Designing a minibinder against a bacterial XRE family transcriptional regulator

The target is a bacterial XRE family transcriptional regulator: MPTSKRPASDARKVFGIRLREARWERDLTLEDVAEKADMNWSYIAQVERGERNVSIDNLAALADAVDMALPDLLQPLPAGTDDQKTQAVSKKKKQTNG

The starting binder is: PSLYEMIGYSAIARARGSERARPYTRMIRRLLEMAKTASEETRRKIGAYILLLALIVDNILDEEAAEAQ

Co-folded model of the target and the binder:
């Protein structure tokens, strides 16, 4: 099956990976992020796969939903390095699915 | 070059001929030059800016493609 009907850019793929990692690190489901960002969960799934346009408003809302400053969400992932352990802490919503 | 720097070069190439994207690709080009001599910490911050600008360029190109249809 092809990756999607919409073109996925490298930038969208990379942001999607960062968003998914941030969400998983906080034990949030797609539905948790959708509720916090006031978005459809299927849209967020598409964003994580790099399949959707992401407006600046949506970037800010997604960062807030995963409790991160947008610049921190955008930075290259430090794969768990010590200098990247200073993340926002807010992850007590439902954890039924990630 | 890092993955983010490759994203920057790709955005510049894909936006060739777009007047609306030109201010953003110009900024990406400057950031790519700065990254060549930056510390690792600064290079990561530059990467965040490159990613943001590349996402904006993608949205501009999508809008232009829709208008051309």

All structures and effects on binding here are computed predictions, not measurements.

Would we regret ordering the binder with L3W and R14T? Probably, as predicted binding worsens. In helix 1, tryptophan keeps leucine's contact with target V14 and adds P76, while position 14 stops grazing target S9. Binder D58 gains a salt bridge to target R6, but binder Y4 and L51 leave target V14, and Y4 loses its hydrogen bond to the target's L74 backbone. The larger ring may unsettle its neighbours.

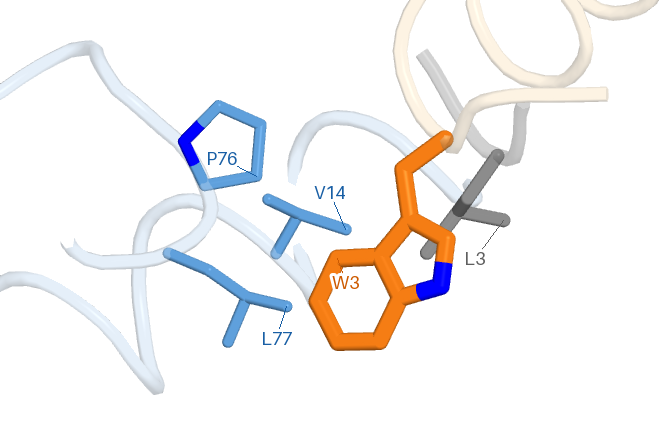
L3W, with the old side chain gray, the new one orange, and target V14, P76 and L77 blue. These views use one predicted model apiece and draw its polar contacts as dashes; a bond that most other predictions lack is treated as absent in the text.

Is T25A with V57I a neutral change? No, it is predicted to help, and this candidate becomes the baseline. Neither position, in helices 2 and 3 respectively, holds a steady target contact before or after, so contacts do not explain the gain.

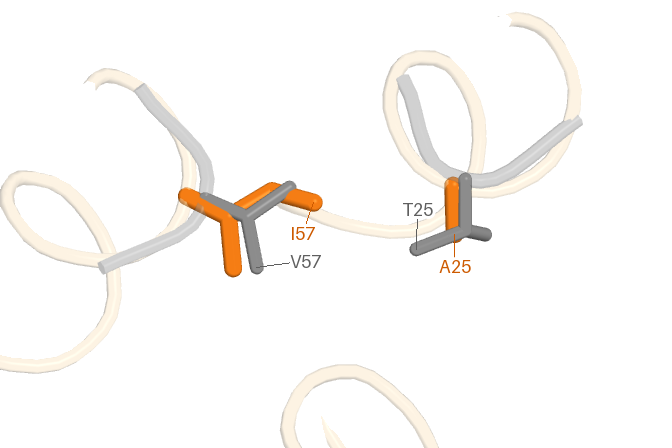
T25A and V57I, with no target residue near enough to draw.

A colleague asks how L51V with L55M compares with the baseline; what is your opinion? Predicted binding is far weaker, and the binder cannot be placed reliably. In helix 3, L51 lies against target A11, V14, F15 and L74, and binder L55 against target A11, R12, F15 and L59. This largely hydrophobic surface may suit leucine's shape better than shorter valine or flexible methionine.

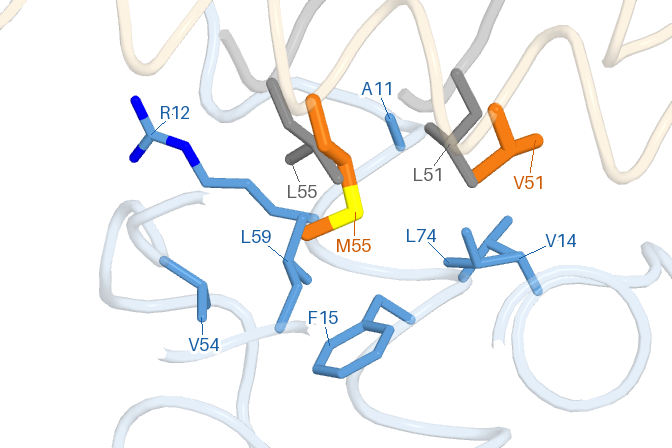
L51V and L55M among target A11, R12, V14, F15, L59 and L74.

Is binding better after S39D and D62E, or not? It is predicted to be much worse, with no dependable placement. Binder S39 occupies a loop without steady target contact, whereas D62 forms salt bridges with target R6 and R12 and a hydrogen bond with N53. Glutamate keeps the charge, so its extra length may matter, though the loop substitution could also contribute.

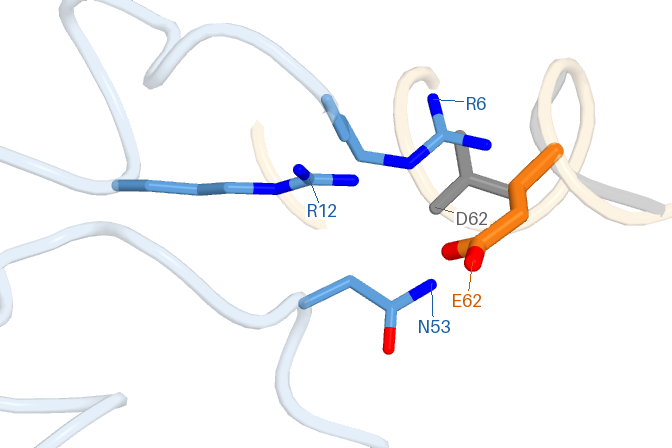
D62E laid onto the earlier pose, beside target R6, R12 and N53.

Should R16K with G47Y keep, gain or lose binding? A gain is predicted, and both substitutions join the baseline. Position 16 has no lasting target contact either way. In helix 3, tyrosine reaches target P76, where glycine offered nothing. Aromatic rings sit well against proline, making this a plausible, though not isolated, source of the gain.

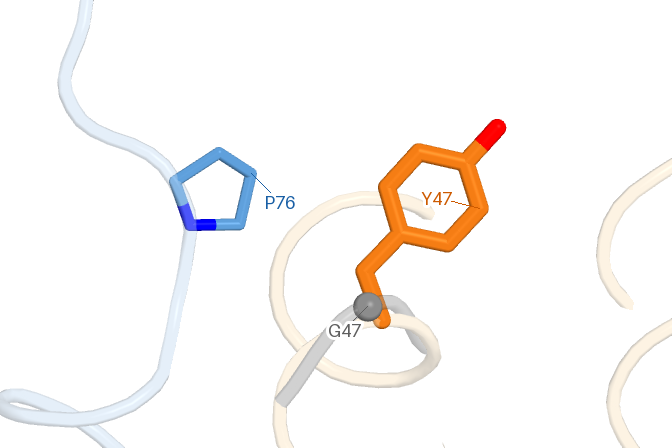
G47Y beside target P76.

Would ordering R44K with A54V be cause for regret? Probably, since modelled binding falls sharply. Binder R44 rests on target P76 and P78 and hydrogen-bonds to the P76 backbone; lysine retains only the packing against P76. Valine presses on target A11, which alanine only grazed. The binder shifts, its L3 and Y4 leave target V14, and Y4 loses its hydrogen bond.

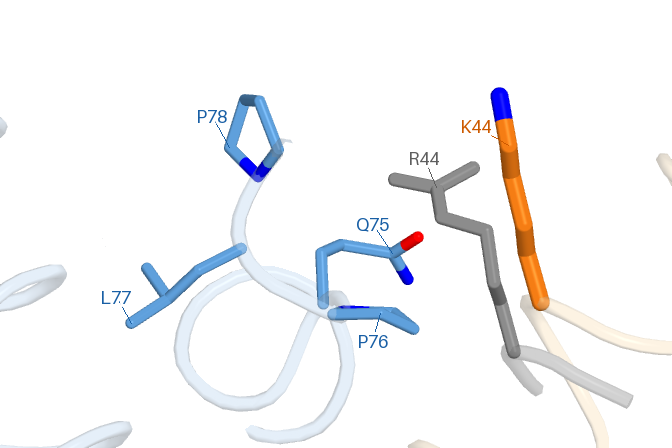
R44K beside target Q75, P76, L77 and P78.

Are Y47F and L52W neutral for binding? No, they are predicted to be very detrimental. Position 47 still meets target P76, and position 52 still meets target L74. Binder N59 gains a hydrogen bond to target N53, while binder L51 loses target V14. These modest changes hardly explain the drop, though tryptophan's bulk or the missing hydroxyl might.

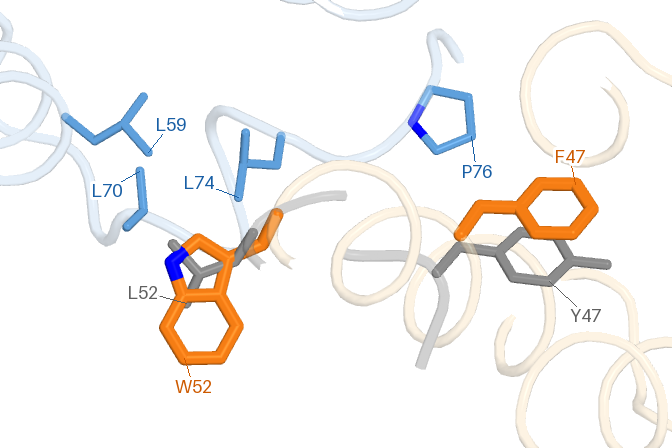
Y47F and L52W with target L59, L70, L74 and P76.

What would you tell a colleague weighing I7L with R44K against the baseline? Expect weaker binding. Leucine preserves isoleucine's contacts with target A11 and V14, but lysine merely skims target Q75, P76 and P78. Both candidates carrying R44K lose the backbone hydrogen bond, suggesting that arginine's reach and guanidinium group are useful here.

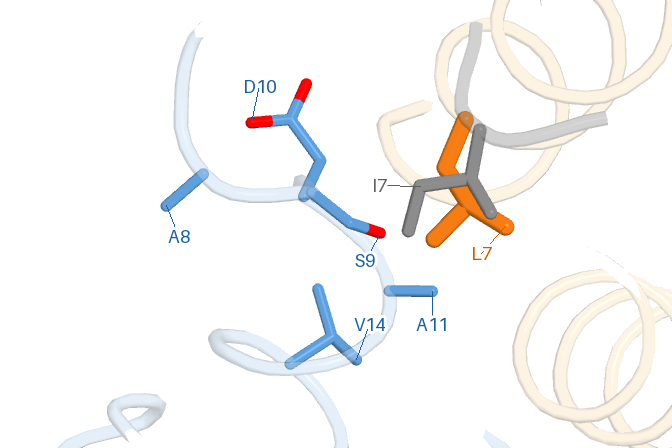
I7L near target D10, A11 and V14.

Do I7V and L55W improve binding, or not? They make it far worse in the prediction, and no convincing bound arrangement emerges. Valine shortens a side chain that meets target A11 and V14, while tryptophan may overfill leucine's place against target A11, R12, F15 and L59.

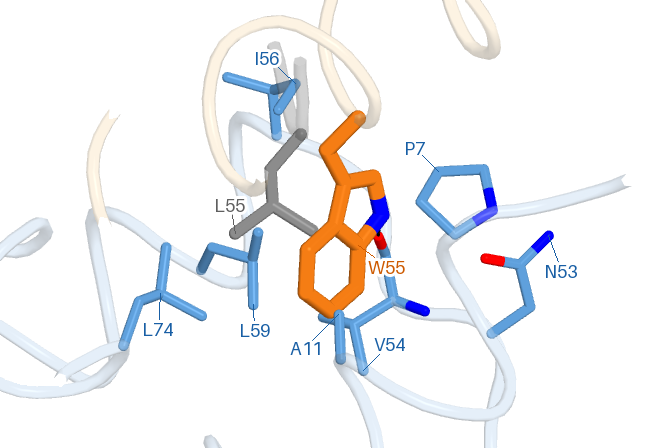
L55W with target A11, N53, V54, I56, L59 and L74.

Is Y4M with N59F likely to keep, gain or lose binding? The computed loss is large. Methionine retains target P76 but gives up tyrosine's packing on V14 and L74 and its backbone hydrogen bond. Phenylalanine trades asparagine's hydrogen bond to the target's V54 backbone for contact with S55. Binder R44 and A48 also shed contacts. Nonpolar replacements seem poorly suited to these polar anchors.

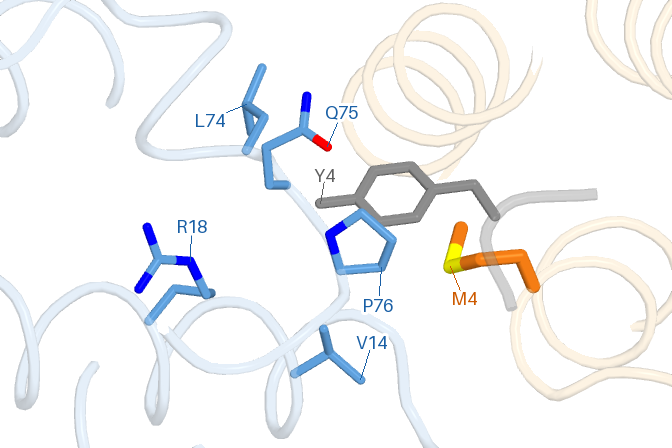
Y4M with target V14, R18, L74, Q75 and P76.

Would we be sorry to have ordered A48E with I56V? Probably; predicted binding is far poorer, and the placement is uncertain. Binder A48 nestles against target P71, L74 and Q75, where a longer, charged side chain may not fit. Binder I56 touches the target's own I56, and valine could thin that contact.

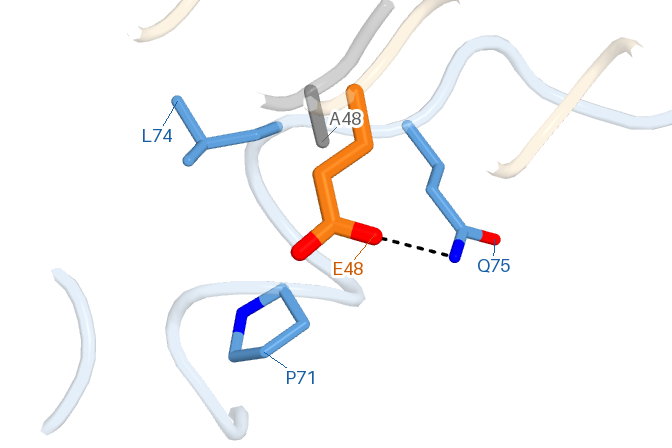
A48E beside target P71, L74 and Q75.

Is S10Q with L55Y neutral as far as binding goes? No, a large loss is predicted. Glutamine adds a hydrogen bond to target D10, and tyrosine keeps target R12, F15 and L59 while exchanging A11 for V54. Binder A48 loses target P71, and binder R14 approaches the likewise positive target R6. The new contacts apparently cannot offset a disturbed fit.

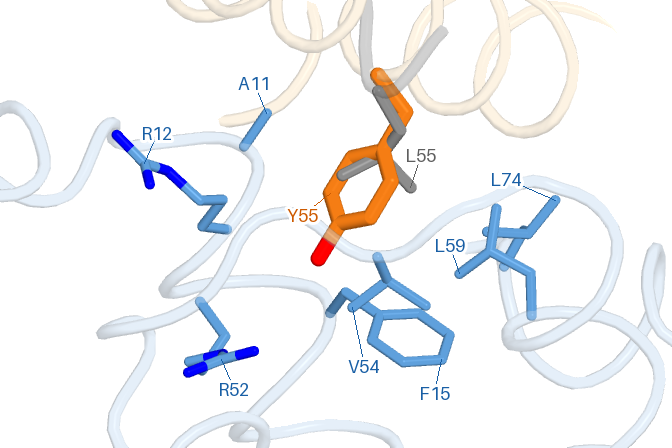
L55Y among target A11, R12, F15, V54 and L59.

A colleague wants your view on I7Q with R44V: stronger, weaker or comparable? Much weaker, by prediction, with no trustworthy placement. Glutamine brings a polar group to the nonpolar target A11 and V14, and valine's side chain cannot reproduce arginine's hydrogen bond to target P76. Either could be costly.

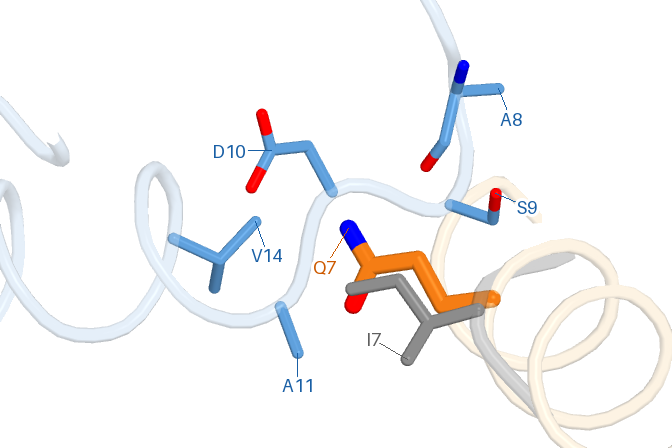
I7Q laid onto the earlier pose, near target D10, A11 and V14.

Is binding any better with A48M and Y49F? No, it is computed to be far worse, and the binder finds no reliable position. Binder Y49 has no steady target contact, so suspicion falls on methionine crowding target P71, L74 and Q75. Together with the glutamate candidate, this suggests limited room at position 48.

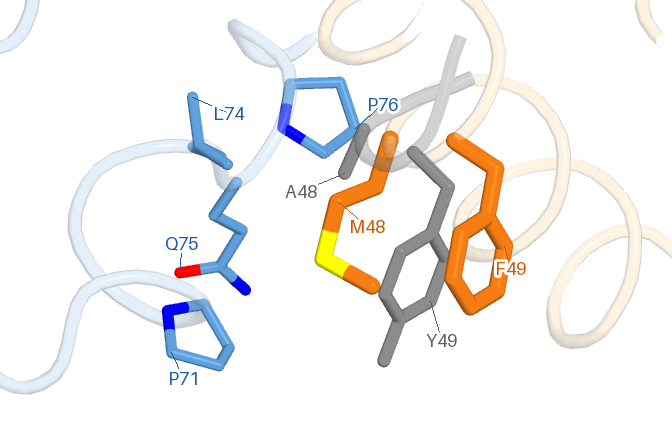
A48M and Y49F with target P71, L74, Q75 and P76.

Would you expect Y49E with A54L to keep, gain or lose binding? A heavy loss is predicted, again without a credible placement. Leucine may crowd target A11, which alanine just brushes, consistent with the earlier A54V candidate. Glutamate at position 49 might instead disturb the binder's own fold.

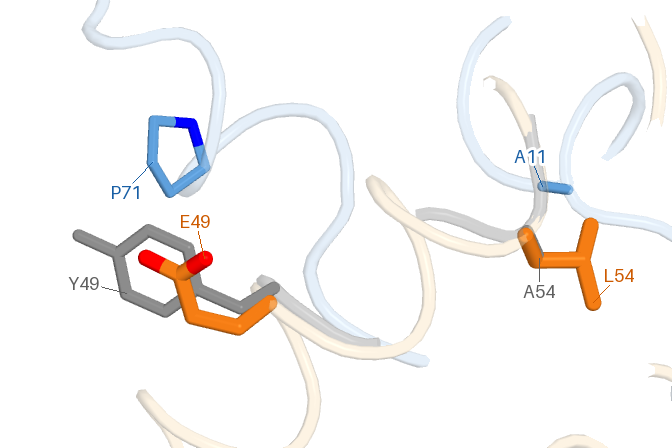
A54L and Y49E with target A11 and P71.

Is R14Y with Y49F an order we would regret? Not really; predicted binding is about the same, and the baseline stays. Position 14 loses its faint contact with target S9, and position 49 remains uninvolved. Binder D58 gains a salt bridge and a backbone hydrogen bond with target R6, while binder L51 loses target V14. Tolerance of Y49F here strengthens the case against A48M.

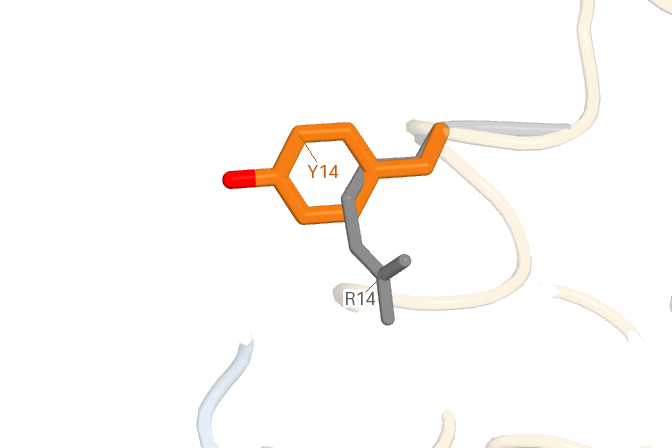
R14Y, with the old binder laid onto the new pose and no target residue near enough to draw.

The best design carries R16K, T25A, G47Y and V57I, and is predicted to bind far better than the start, with a confidently modelled interface: PSLYEMIGYSAIARAKGSERARPYARMIRRLLEMAKTASEETRRKIYAYILLLALIIDNILDEEAAEAQ

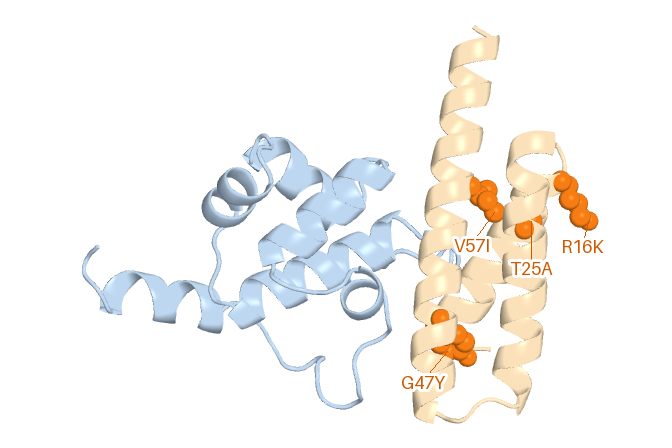
The final complex, with the target pale blue, the binder pale orange and the substituted side chains as orange spheres.

What, then, does this target want? The predictions favor a closely fitted hydrophobic core: binder L3 and I7 against target V14, binder L51, L52 and L55 across target A11, F15, L59 and L74, and binder I56 against target I56. Around it, they favor side chains that hydrogen-bond to the target's backbone, with binder Y4 reaching L74, R44 reaching P76 and N59 reaching V54. Binder D62 adds a hydrogen bond to target N53, and binder Y47 lays an aromatic ring against target P76.

They also favor keeping alanine at binder positions 48 and 54, and avoiding bulky aromatics at 52 and 55, a polar residue at 7, and even conservative swaps such as R44K or D62E. Because the substitutions come in pairs, each of these single-position preferences remains an inference.